# Fitting a minibinder to Ribonuclease VapC

The surface that the binder covered on Ribonuclease VapC, from Acidobacteriota, was a patch of helices and adjoining loops bearing both nonpolar and charged side chains.

Target sequence: MSESTLLDSNILIDYLRGRSEAVEFVEGLKTVPRISAVTVAELYAGVRDGREREVLDRLVASFEIVDVDEVIAVMGGLLKRQFARSHGIGIADAIIAATARVAGSKLATLNTKHFPMFPDIEAPYERA

Starting minibinder, 68 residues: MKLSYKELIKEAKKLAKEYIKEKKKDGKPDEDEAIKLLFELLGELDPDEEWLVKAIVSQVFFQDELNN

Predicted structure:
Amino acid sequence: MSESTLLDSNILIDYLRGRSEAVEFVEGLKTVPRISAVTVAELYAGVRDGREREVLDRLVASFEIVDVDEVIAVMGGLLKRQFARSHGIGIADAIIAATARVAGSKLATLNTKHFPMFPDIEAPYERA
Amino acid sequence: MKLSYKELIKEAKKLAKEYIKEKKKDGKPDEDEAIKLLFELLGELDPDEEWLVKAIVSQVFFQDELNN
């Protein structure tokens, strides 16, 4: 069984816009990709009403959403506590990291510096 | 079943674009209708392949809508 992938918002935006690197990456996944409920919130915080909102609704509906339950929330808080002073990570990134660990998913992000708890993390493509 | 993932992606993109082109001649493309049609044409799909086909159709529709 291939490991599942947890997608970050920047890859989702690139995918929506049809950037070939993001499209090829997402299409190459062997399982339905996942997104954190926090990532969903981030996307909707930036969306404009009308056509952009309609497109976002369809995009979000196509993924498996991982909720932030107590286990993920506790782990996210502890990760933020561990790395906030050294790396300045925010609670959203910490919860996303916790989501990846609890769900057993590989985190895919272009913002690798935001995830020091994954020291070998590499962006799946360059320049989006 | 029988299409590889690579073949499935290629065929799904082709069929989705053809559907949109034909539907625009006398109506409006419908994403749900396109998905149902592609499921019929592509045959036996497991759940991950079904998600991939849906994602491809949605992506093709997104690009078509952005181009007007």

Every structure and outcome here came from a computer prediction, and none from an assay. Each variant was built on the template, the best design up to that point, and compared with it. Edits always refer to binder residues.

## The ends of the binder's third helix

The starting design had no reliable pose, so D48 had no known partner when D48K reversed its charge. The ranking hardly moved. The variant also lacked a dependable pose, and the template was kept.

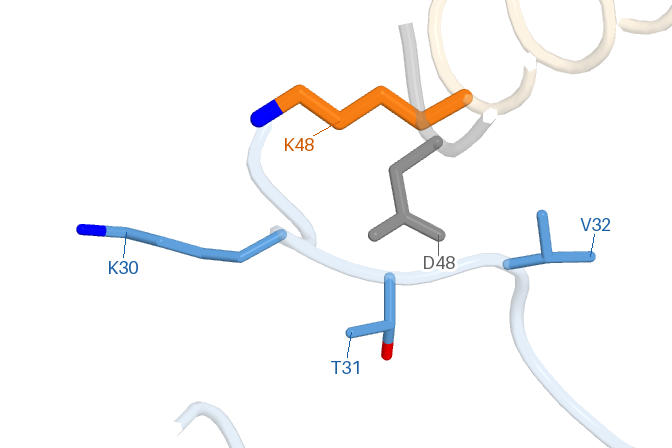
D48K near target K30, T31 and V32, with the old side chain in gray, the new one in orange and target residues in blue. The close-ups each come from a single predicted structure, whose polar contacts are dashed; only those that persist from model to model count as bonds in the text.

E65I placed a branched hydrocarbon near the other end of the helix, where the glutamate likewise had no assignable contacts. The edit was predicted to stabilize the complex greatly, and this variant became the template. A defined pose emerged, with I65 against target R51 and E52. Isoleucine probably suited the nonpolar stems of those side chains, and it removed a possible repulsion from E52.

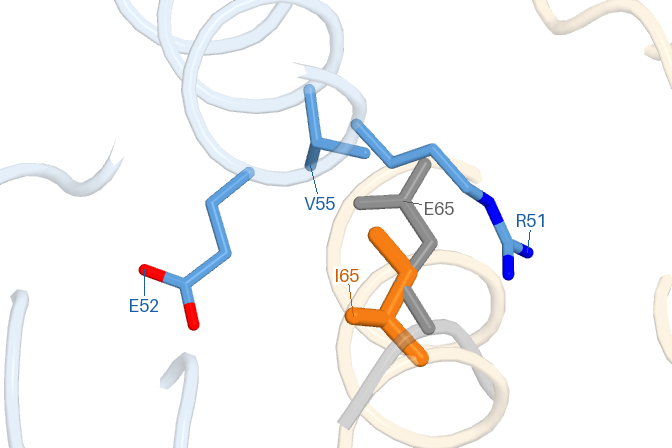
E65I beside target R51, E52 and V55, with the old binder laid onto the new pose.

## The middle of the third helix

K54Y put an aromatic ring in place of a lysine that rested on target S62. Predicted affinity was lower. Tyrosine still touched S62, but binder D32 stopped packing on target R58, suggesting that the stiffer side chain shifted the fit.

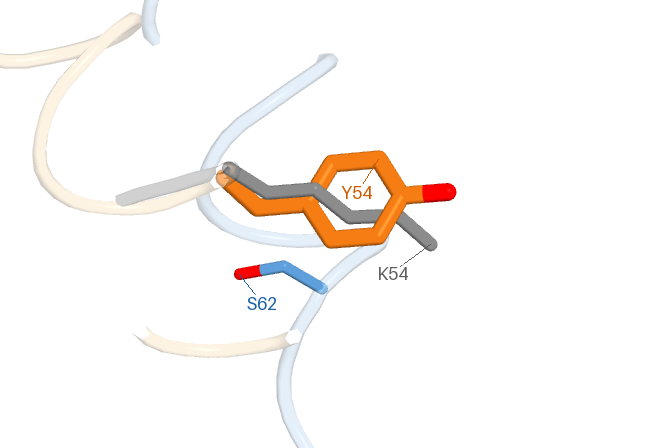
K54Y beside target S62.

Binder Q59 lay against target Y15 and hydrogen-bonded to its backbone. Shortening it to an acid, Q59D, brought a large predicted loss. No reliable pose remained, plausibly because aspartate has neither the reach of glutamine nor its hydrogen-bond donor.

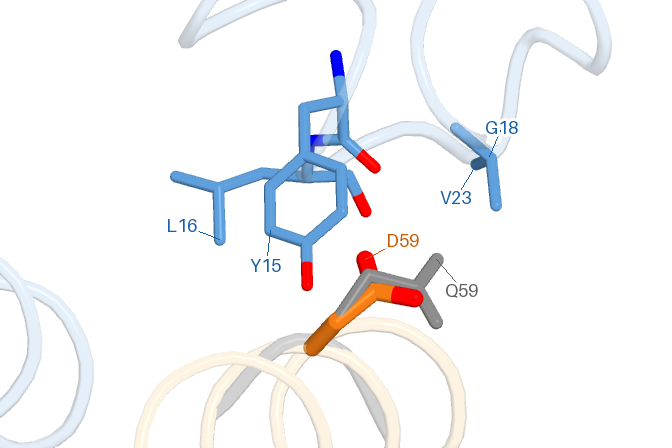
Q59D near target Y15, L16, G18 and V23, with the variant laid onto the template's pose.

S58K introduced a long, positive side chain where a serine had packed on target L59. This variant ranked far lower, and its placement became uncertain. Lysine may have been too large for the space, and target R58 could have repelled it.

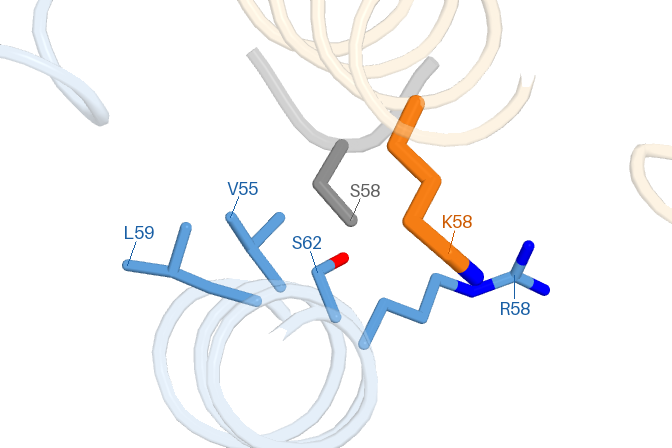
S58K near target V55, R58, L59 and S62.

Q59M exchanged the amide that bonded to target Y15 for a nonpolar chain of similar length. It was predicted to destabilize the complex severely. Again there was no dependable pose. Taken with the aspartate result, this suggested that the site needed the amide as well as the length.

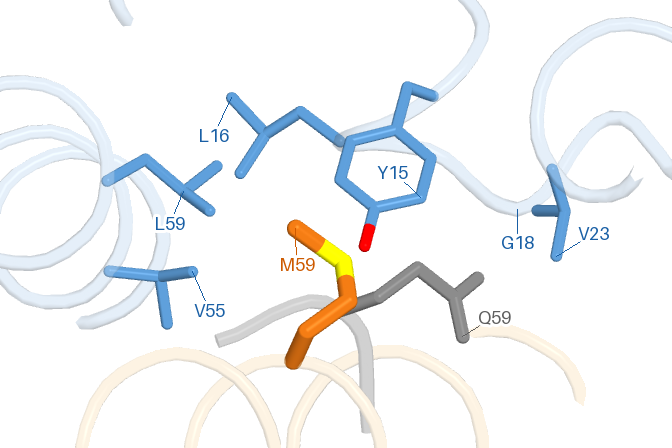
Q59M near target Y15, L16, V23 and L59.

A55I enlarged an alanine that touched target Y15 and bonded to it through the binder's backbone. Predicted affinity was essentially unchanged, so alanine stayed. Isoleucine kept both interactions and reached target L59, but binder W51 lost target V26, perhaps cancelling the benefit.

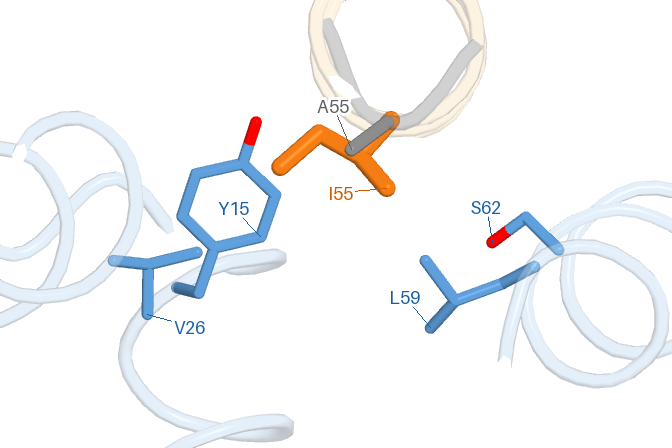
A55I among target Y15, V26, L59 and S62.

## The edges of the interface

K28N altered a binder loop residue that only grazed target E54. The variant ranked level with the template. Asparagine found no steady partner, implying that the original contact had contributed little.

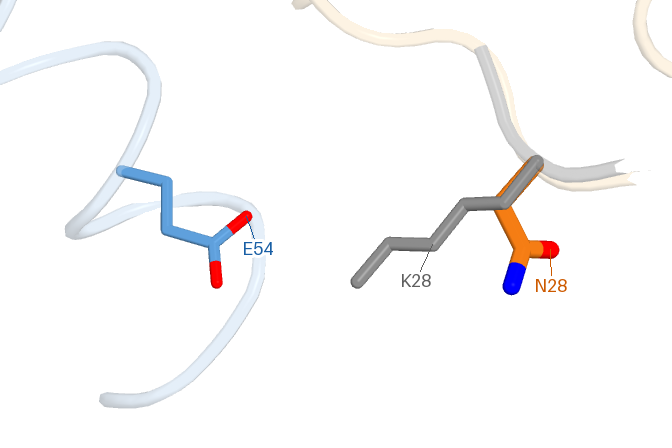
K28N near target E54.

In the binder's first helix, Y5 leaned on target K30. Trimming it with Y5V made no appreciable difference to predicted binding. Valine made no lasting contact with the target, so the tyrosine's packing appeared dispensable.

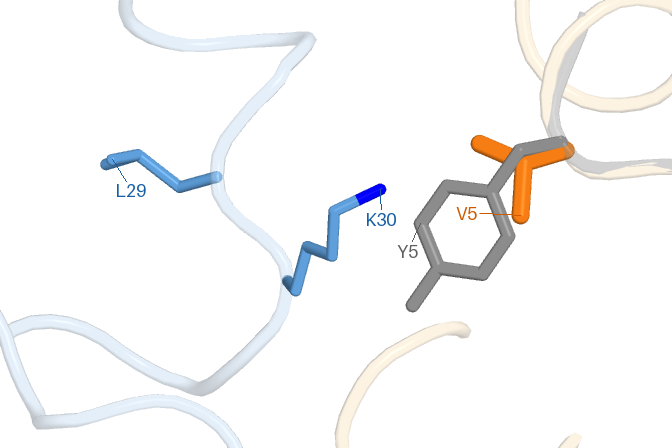
Y5V near target L29 and K30.

## Around target E27 and R58

L52F enlarged a leucine that packed on target E27. The result was a predicted loss. Phenylalanine spread over target V26, E27, K30 and T31, but binder D48 lost its contact with target T31 and its hydrogen bond to the backbone of V32. The ring seemed to gain its contacts at a neighbor's expense.

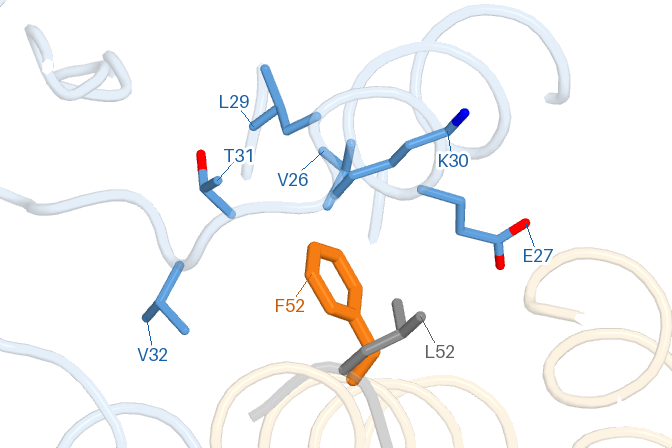
L52F beside target V26, E27, K30 and T31.

Binder I56 only brushed target Y15 and E27. I56R, which added length and positive charge, was predicted to diminish binding sharply. Arginine formed a salt bridge with E27, but binder K13 lost its own bridge to that residue, and D48 again left the target loop. The new ion pair apparently just displaced an existing one while disturbing the fit.

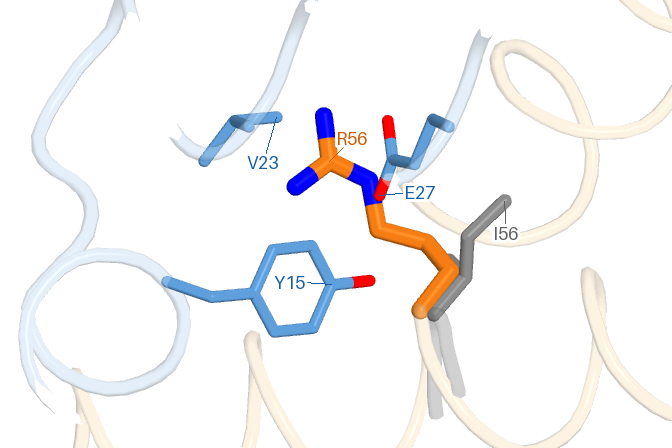
I56R near target Y15, V23 and E27.

S58D placed an acid at the serine that lay on target L59. Predicted affinity was much lower. Aspartate paired with target R58, but it no longer packed on L59, and binder D32 and D48 lost contacts. Since both charges had fared badly here, limited room was a likelier explanation than the sign of the charge.

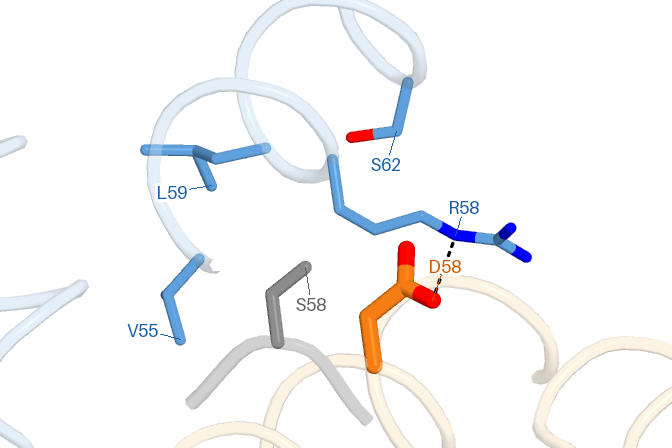
S58D among target V55, R58, L59 and S62.

Y5H substituted a smaller ring, with nitrogens able to hydrogen-bond, for the tyrosine on target K30. It was predicted to boost binding and was carried forward alongside E65I in the new template. Histidine kept the K30 contact and bonded to the backbone of target E27, an interaction that neither tyrosine nor valine had made and a likely source of the gain. Elsewhere, binder S58 gained a hydrogen bond to the backbone of target L59, W51 traded target S62 for T31, and D48 lost its bond to target V32.

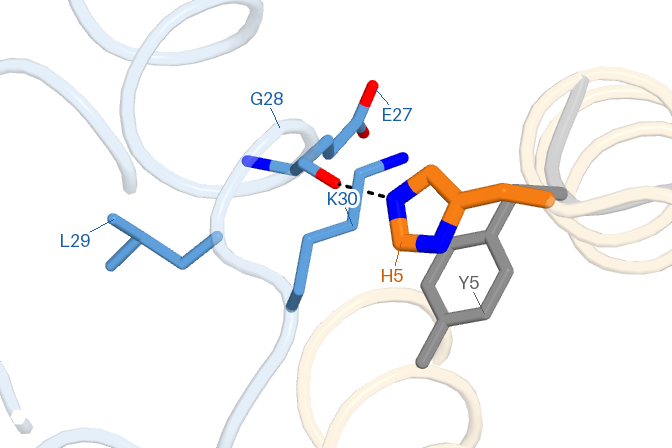
Y5H beside target E27, G28, L29 and K30.

S58I made the serine, now both packed on and bonded to target L59, bulkier and nonpolar. The variant ranked far below the template. Isoleucine lay against target R58 instead, and binder W51 lost target L29 and T31. Basic, acidic and hydrophobic replacements had all been costly, consistent with a tight site suited to a small hydroxyl side chain.

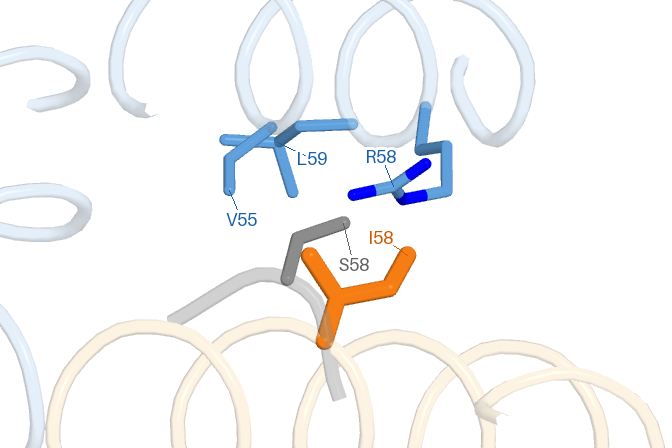
S58I among target V55, R58 and L59.

## Target S62 and the neighboring loops

K54Q removed the charge from the lysine on target S62. Predicted affinity held steady, and the edit was not adopted. Glutamine preserved the contact. Set beside the tyrosine result, this suggested that a slim, flexible side chain mattered more than charge.

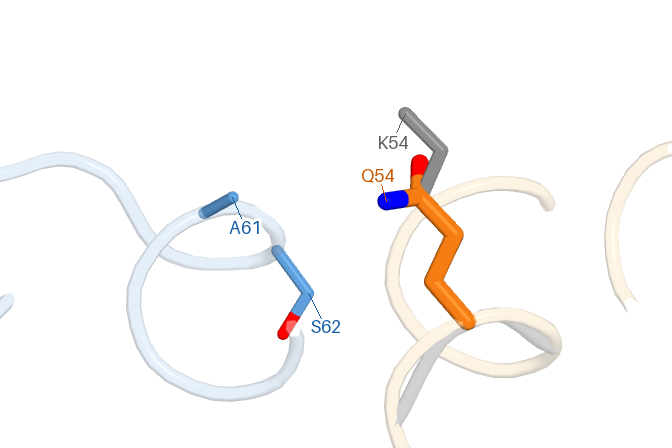
K54Q beside target A61 and S62.

D48N neutralized the aspartate that packed on target T31. There was neither a clear predicted gain nor a loss, and aspartate was retained. Asparagine touched target K30 and T31 and bonded to the backbone of V32. The contacts did not explain why these additions brought no benefit.

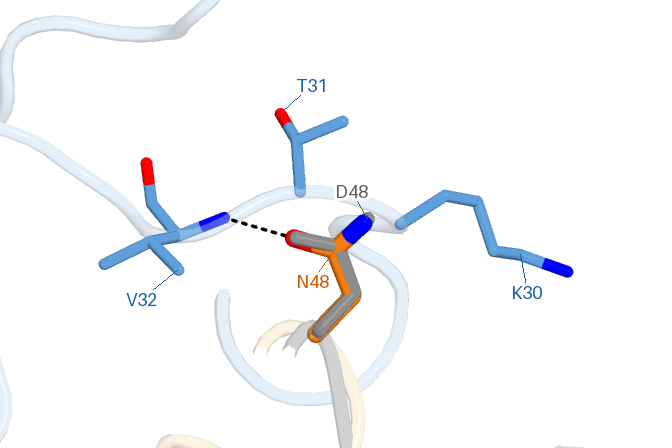
D48N beside target K30, T31 and V32.

Binder W51 nestled among target V26, L29, T31, V32, P33 and F63. W51Y, which reduced the ring system, was predicted to destabilize the complex strongly. Tyrosine held V32, P33 and F63 and picked up S62, but gave up V26, L29 and T31. The broad indole was probably needed to span this largely hydrophobic patch.

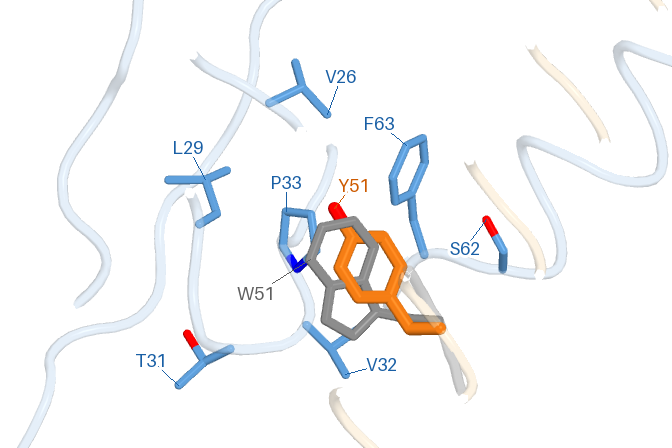
W51Y among target V26, L29, T31, V32, P33, S62 and F63.

A55R placed a long, charged residue at the alanine that packed on and bonded to target Y15. A large predicted loss followed. Arginine still touched Y15 and extended to target P33, S62 and F63, bonding to the backbone of S62. However, the bond to Y15 disappeared, and binder W51 lost target V26 and L29. Where isoleucine had been accommodated, arginine seemed to intrude on the tryptophan's site.

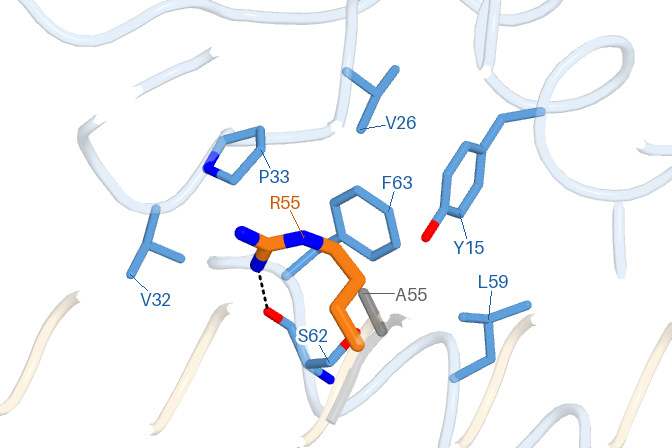
A55R among target Y15, V26, P33, S62 and F63.

## Target R51 and V55

F61D replaced a phenylalanine that made only glancing contact with target V55. Predicted affinity fell steeply. Aspartate packed on V55 and formed salt bridges with target R51 and R58, but binder D32 lost its bridge to R58, binder K54 left target S62, and binder K23 came close to the like-charged R51. The acid probably competed for a partner that was already engaged, and the ring may also have supported the binder's own fold.

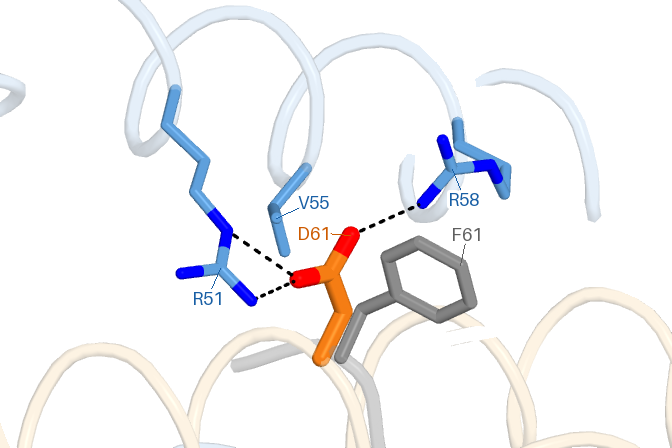
F61D near target R51, V55 and R58.

## What the target wants from a binder

The best design carried E65I and Y5H. It ranked far higher than the start and had a confidently predicted interface.

Final sequence: MKLSHKELIKEAKKLAKEYIKEKKKDGKPDEDEAIKLLFELLGELDPDEEWLVKAIVSQVFFQDILNN

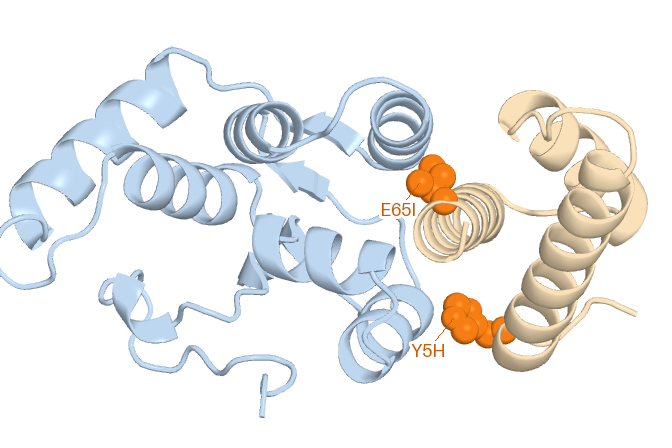
The final complex, with the target in pale blue, the binder in pale orange and the side chains that differ from the start as orange spheres.

The predictions favored an interface built along the binder's third helix: tryptophan at position 51 for the hydrophobic patch around target V26, V32 and F63, a small serine at 58 against target L59, glutamine at 59 for the backbone of target Y15, and nonpolar isoleucine at 65 on target R51 and E52. In the first helix, they favored histidine at 5, within bonding distance of the backbone of target E27. Binder F62 and Q63 also contacted the target around L16, though neither was varied.

The supporting binder positions did best with leucine at 52, a flexible side chain at 54, alanine or isoleucine at 55, isoleucine at 56 and phenylalanine at 61. Positions 28 and 48 tolerated asparagine.

The predictions argued against extra bulk at binder position 58, and against large rings or long charged chains beside W51. They also disfavored new charges directed at target E27 and R58, which were already paired with binder K13 and D32. Added contacts tended to be a poor bargain when they displaced existing ones.